# Mutations at the interface of a nanobody and a DUF4105 protein

A loop leucine is the hub of this site on a DUF4105 domain-containing protein from *Chitinophaga*, drawing together hydrophobic side chains from separate parts of the binder, a 125-residue nanobody. All structures and binding changes described here are computed predictions, not observations.

Target: MRCLLFLLLPLSAFSQTPTVHVIVALCDNANQGIVKVPARIGNGQDPANNLYWGCGYGVKTFLKKQPEWQFLRLIQHPKPYIPERIIFKHRTTGVHLVADAYDGAYMKTALTDFLQYAGGHQKHRIENIPAGGEARLICFVGHNGLMDFSLAQFPRKTDTLKREVAIFACASRPYFYDAIRQTGATPLIWTTHLLSPEAYTLDAMLDSWLKKEPHAVTHEKVAQAYHQYQRCGLKGARRLFATGW

Starting binder: EVQLVESGGGVVQPGGSLRLSCAASGFTLSKRIMSWVRQAPGKGPEWVSSILPRKDPTLYADSVKGRFTISRDNSKNTLYLQMNSLRPEDTALYYCARDAFPFRPFLDYWLSEHSSQGTLVTVSS

Numbering is sequential along each chain and follows no antibody scheme. The leucine is target Leu194, initially contacted by binder Ile33, Leu52, Leu59 and residues 101 to 103. Nearby, the binder loop spanning residues 52 to 57 lies against target Met147, Pro174 and Tyr175, all in helices. Every mutation is in the binder.

## Pro57 to Ile and Tyr109 to Trp

The predicted consequence of Pro57 to Ile with Tyr109 to Trp is stronger binding than in the starting design. Ile57 rests on target Pro174 and Tyr175 as the proline did, and neither residue at 109 makes steady target contact, so the contacts leave the gain unexplained. Both mutations are carried forward.

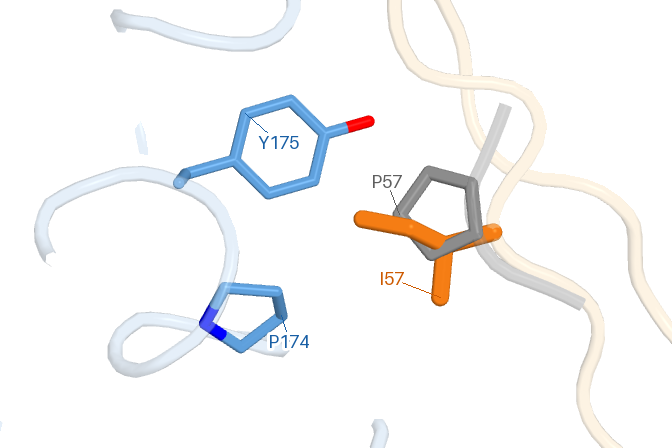
Pro57 to Ile, with the old side chain gray, the new one orange, and target Pro174 and Tyr175 blue. Each close-up shows one of several predicted models, with close polar atoms joined by dashes; the discussion ignores those that don't recur across predictions.

## Phe101 to Pro and Trp110 to Ile

Phe101 to Pro with Trp110 to Ile leaves the modelled hold on the target about as it was in the best design so far. Phe101 lies against target Val35 and Cys170, whereas proline only grazes Val35 and Leu194. Position 110 has no persistent contact either way. Both aromatic rings seem dispensable here, but the variant is not adopted.

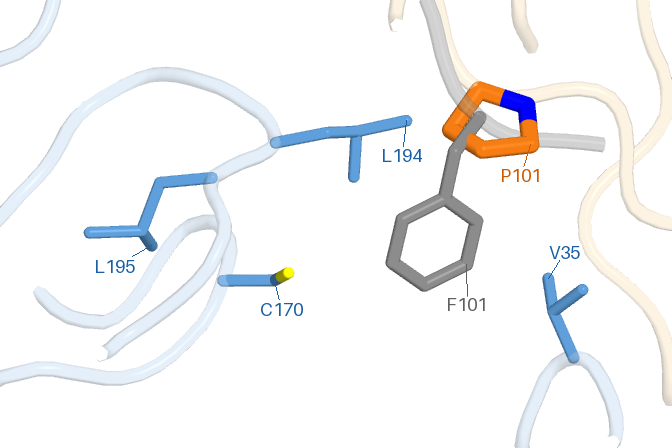
Phe101 to Pro near target Val35, Cys170 and Leu194.

## Arg54 to Ser and Asp99 to Glu

With Arg54 to Ser and Asp99 to Glu, engagement with the target is predicted to fade. Arg54 hydrogen-bonds to the backbone of target Leu146 and Phe149, and the much shorter serine loses these bonds. Glu99 keeps the aspartate's contacts with target Ile34 and Val35 and adds Gly33. The lost bonds are a plausible cause, though neither mutation is isolated. Neither is kept.

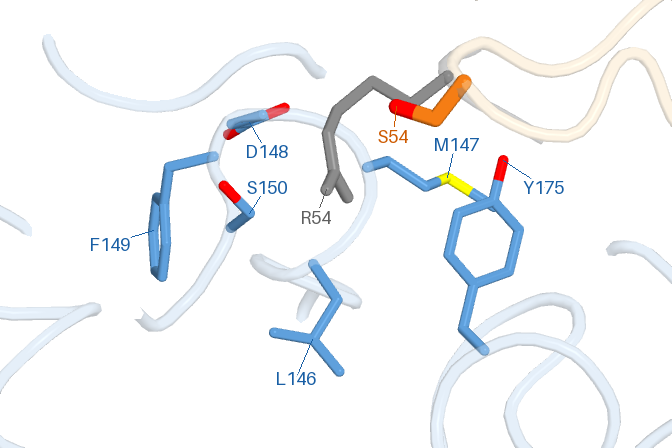
Arg54 to Ser beside target Leu146 through Ser150.

## Leu52 to Tyr

Leu52 to Tyr greatly weakens the computed interaction and is discarded. The leucine sits against target Met147 and Tyr175, but the variant cannot be placed reliably on the target, so its contacts are unknown. The larger, hydroxyl-bearing ring may fit poorly in this space.

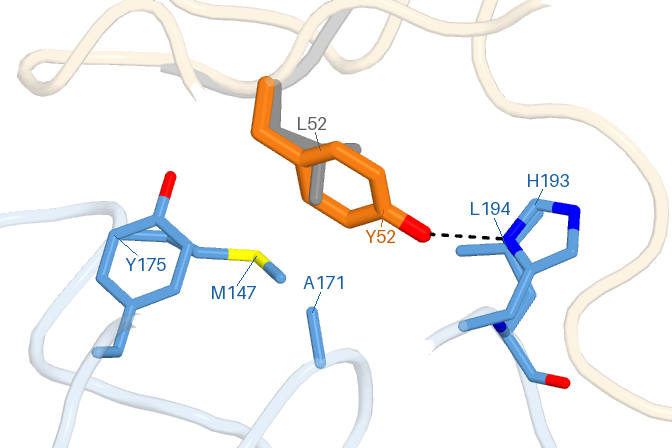
Leu52 to Tyr near target Met147, Tyr175 and Leu194.

## Pro105 to Arg

Predicted affinity after Pro105 to Arg stands above that of the best design so far. The proline has no lasting target contact, while arginine forms a salt bridge with target Glu198. Binder Ala100 also gains a backbone-to-backbone hydrogen bond with target Val35, although some packing is lost elsewhere. The charge pair probably drives the gain, perhaps helped by freeing the loop from proline's constraint. Arg105 is carried forward.

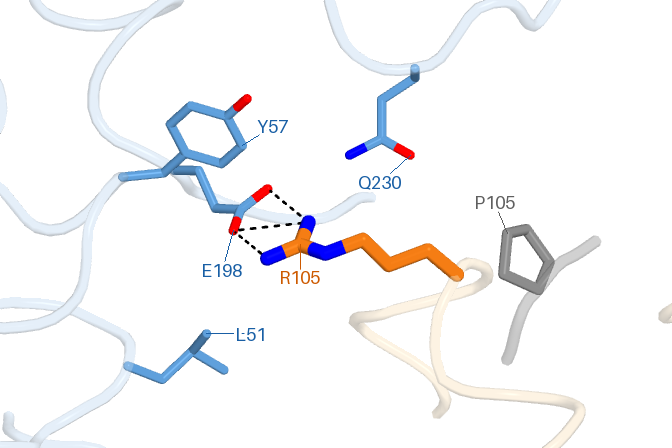
Pro105 to Arg with target Leu51, Tyr57, Glu198 and Gln230.

## Leu59 to His and Arg98 to Thr

Leu59 to His with Arg98 to Thr makes predicted binding much weaker. His59 keeps the leucine's contact with target His193 and hydrogen-bonds to the Thr192 backbone, but gives up Leu194. Thr98 loses the arginine's marginal contact with target Val35, and the binder shifts. A polar bond may be a poor exchange for hydrophobic packing, or Arg98 may support the binder's long loop. Both mutations are dropped.

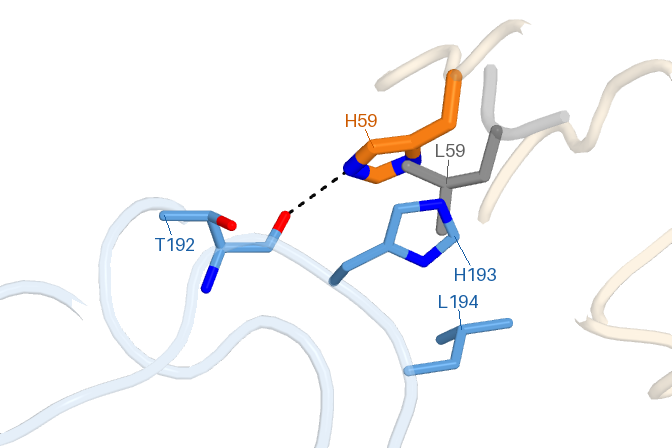
Leu59 to His beside target Thr192, His193 and Leu194.

## Arg54 to Trp and Phe101 to Val

The expected result of Arg54 to Trp with Phe101 to Val is greatly weakened binding. Beforehand, Arg54 bonds to the backbone of target Leu146 and Phe149, and Phe101 touches target Val35. Tryptophan is unlikely to reproduce those bonds, but with no dependable model of the complex, the cause stays uncertain. The variant is set aside.

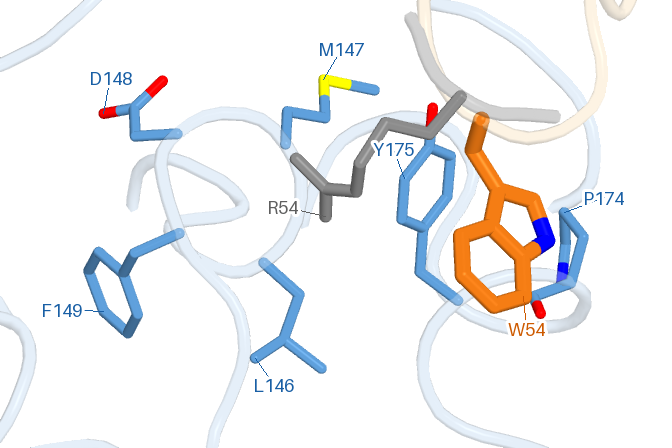
Arg54 to Trp, laid onto the earlier design's pose, near target Leu146, Phe149 and Tyr175.

## Leu52 to Tyr in the Arg105 background

Leu52 to Tyr, now alongside Arg105, leaves the predicted hold far looser than in the best design so far. Tyrosine retains the leucine's contacts with target Met147 and Tyr175 and adds Ala171, so lost packing does not explain the result. Crowding or burial of the hydroxyl would fit both tyrosine variants. Leu52 stays.

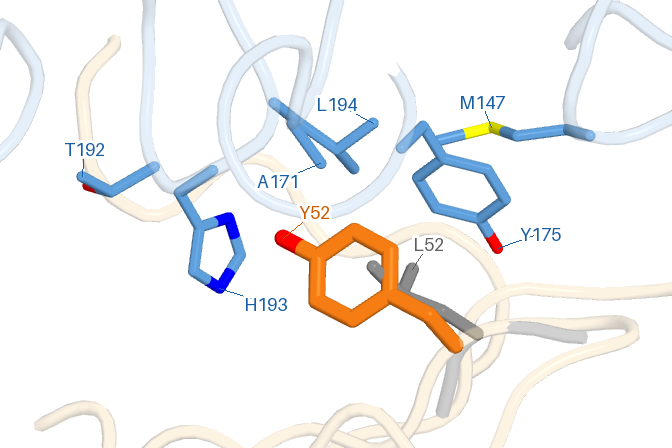
Leu52 to Tyr among target Met147, Ala171 and Tyr175.

## Leu59 to Val and Phe106 to Leu

With Leu59 to Val and Phe106 to Leu, modelled engagement falls sharply. Val59 still reaches target His193 and Leu194. Phe106 spans target Val37, Pro38, Ile41 and Leu51, of which Leu106 retains only Val37. The binder moves, and its Ala100 loses the backbone bond to target Val35. Poorer coverage of the hydrophobic patch is a likely contributor, though shortening residue 59 may also matter. Neither mutation is retained.

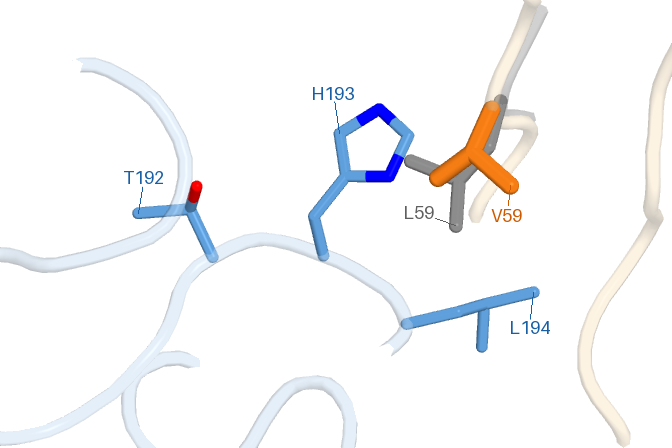
Leu59 to Val beside target Thr192, His193 and Leu194.

## Pro53 to Thr and Arg54 to His

Pro53 to Thr with Arg54 to His weakens the predicted interaction. Thr53 keeps its backbone bond to target Tyr175 and trades packing against Met147 for a hydrogen bond to that residue's backbone. His54 lies along target Met147 through Phe149 and bonds to Ser150, replacing the arginine's bonds to Leu146 and Phe149. The binder is displaced, and the new bonds apparently fail to compensate for what is lost. The pair is not kept.

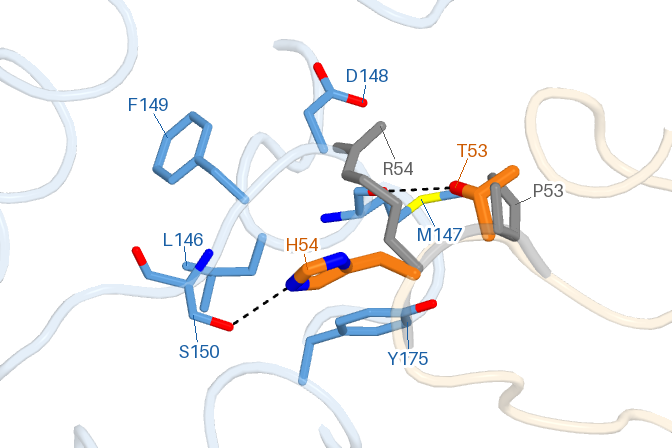
Pro53 to Thr and Arg54 to His near target Met147, Ser150 and Tyr175, with the old binder laid onto the new pose.

## Ile57 to Pro and Pro102 to Ile

Computed affinity after Ile57 to Pro and Pro102 to Ile stands below that of the best design so far. The restored Pro57 loses target Pro174 and only brushes Tyr175. Ile102 preserves a backbone bond to target Ser196 and adds packing with Cys170, Leu194 and Leu195, but binder Ala100 loses its bond to target Val35. Either thinner packing at 57 or a disturbed loop around 102 could be responsible. Both mutations are discarded.

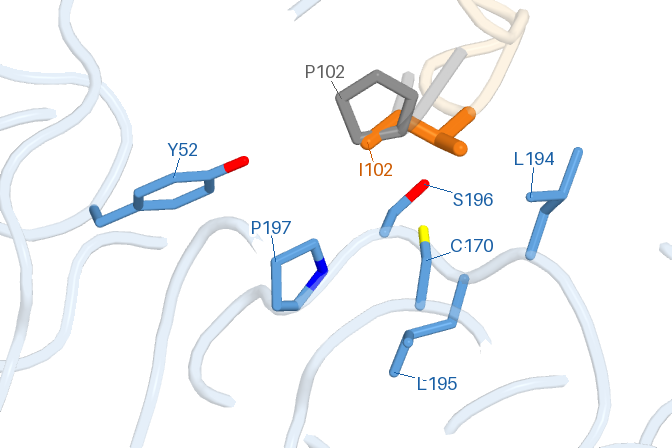
Pro102 to Ile near target Cys170, Leu194, Leu195 and Ser196.

## Phe101 to Ile and Phe103 to Leu

Phe101 to Ile with Phe103 to Leu makes predicted binding stronger. Position 101 moves from target Val35 to Leu194. Position 103 exchanges target Leu51 and Tyr52 for Leu195 and Gln230 while keeping Ser196. Binder Pro102 regains target Leu194, although the bond from binder Ala100 is lost. Together, the smaller aliphatic side chains may fit more closely around the target's leucine pair. Both are carried forward.

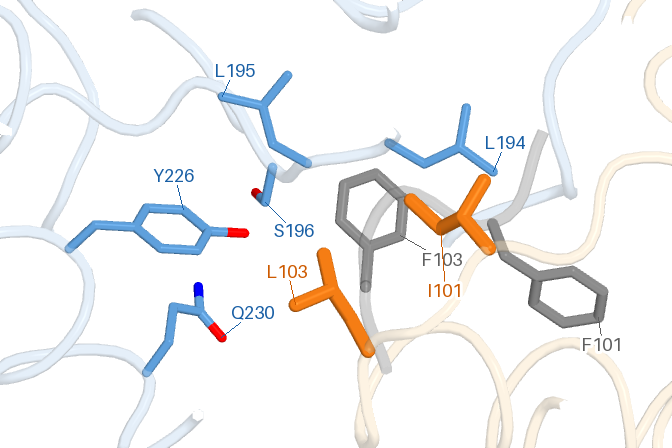
Phe101 to Ile and Phe103 to Leu near target Leu194, Leu195 and Gln230, with the old binder laid onto the new pose.

## Arg54 to Lys and Leu59 to Asp

The modelled consequence of Arg54 to Lys with Leu59 to Asp is much weaker binding. Lysine preserves the charge but abandons the bond to target Leu146, lying against Pro174 and Tyr175 instead. Asp59 keeps target His193 but loses Leu194, and the binder repositions. Loss of arginine's branched hydrogen-bonding group and a new charge beside a hydrophobic residue may both contribute. The variant is dropped.

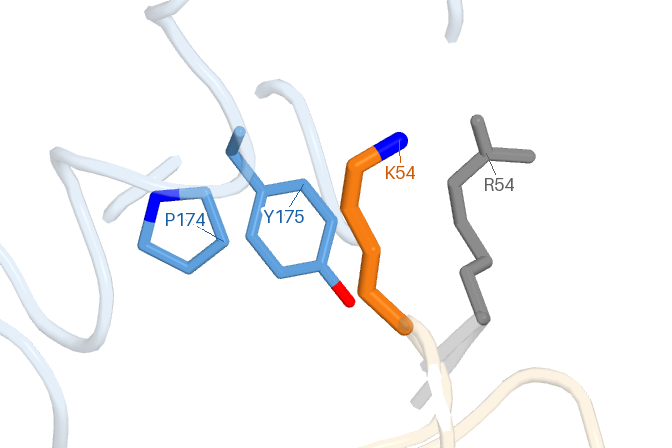
Arg54 to Lys near target Pro174 and Tyr175, with the old binder laid onto the new pose.

## Pro53 to Gly and Arg54 to Leu

Pro53 to Gly with Arg54 to Leu leaves the expected hold far looser. Gly53 loses the proline's packing with target Met147. Leu54 turns from the target's Leu146 to Ser150 stretch toward Pro174 and Tyr175, taking over the backbone bond to Tyr175 as the binder shifts. A more flexible loop without its polar anchor is a reasonable explanation. Neither mutation is adopted.

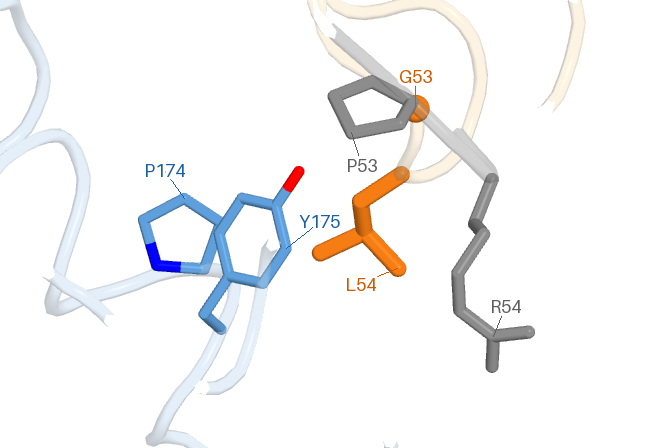
Pro53 to Gly and Arg54 to Leu near target Pro174 and Tyr175, with the old binder laid onto the new pose.

## Ile101 to Pro and Trp109 to Tyr

With Ile101 to Pro and Trp109 to Tyr, engagement is predicted to drop steeply. Pro101 still touches target Leu194, but binder Ile33 and Pro102 no longer do. Trp109 by now covers target Val37, Pro38 and Ile41, and tyrosine misses Ile41. The earlier Pro101 variant is roughly neutral, which hints at a role for Trp109, but there proline replaces phenylalanine in a different background. The pair is not kept.

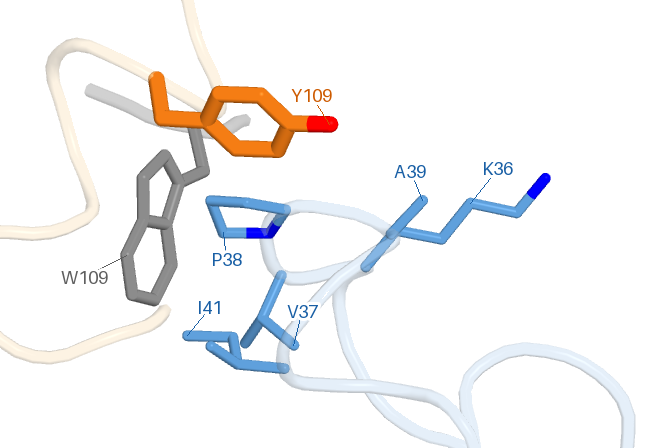
Trp109 to Tyr beside target Val37, Pro38 and Ile41.

## The resulting design

The best design overall combines Pro57 to Ile, Phe101 to Ile, Phe103 to Leu, Pro105 to Arg and Tyr109 to Trp. Its predicted binding is far stronger than that of the starting design, and its interface is modelled with confidence.

Final binder: EVQLVESGGGVVQPGGSLRLSCAASGFTLSKRIMSWVRQAPGKGPEWVSSILPRKDITLYADSVKGRFTISRDNSKNTLYLQMNSLRPEDTALYYCARDAIPLRRFLDWWLSEHSSQGTLVTVSS

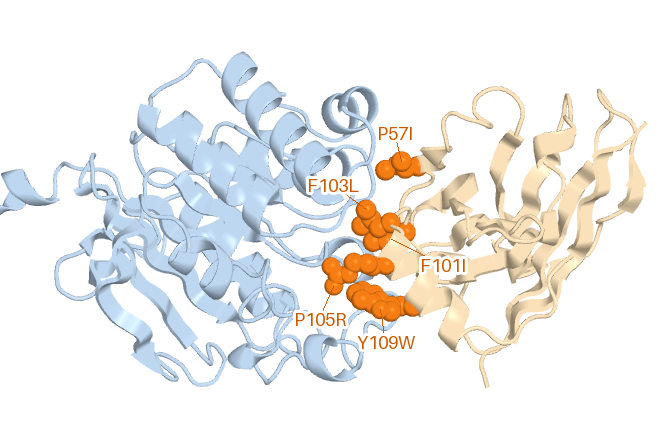
The final complex, with the target pale blue, the binder pale orange and side chains that differ from the start as orange spheres.

## What the target wants from a binder

The predictions favor aliphatic packing around target Leu194 and Leu195, supplied by binder Ile33, Leu59, Ile101, Pro102 and Leu103. They favor large aromatics at binder 106 and 109 over the patch around target Val37, and compact hydrophobic residues at binder 52, 53 and 57 against target Met147, Pro174 and Tyr175. Arginines provide polar anchors: binder Arg54 bonds to the target backbone at Leu146, and binder Arg105 pairs with target Glu198, adding to the original salt bridge between binder Asp62 and target Arg239.

The clearest mutation to avoid is Leu52 to Tyr. Every variant replacing binder Pro53, Arg54, Leu59, Pro102 or Phe106 is also predicted to bind more weakly, although each carries a second mutation. Only the benefit of Arg105 and the cost of Tyr52 are isolated, so the other preferences are more tentative.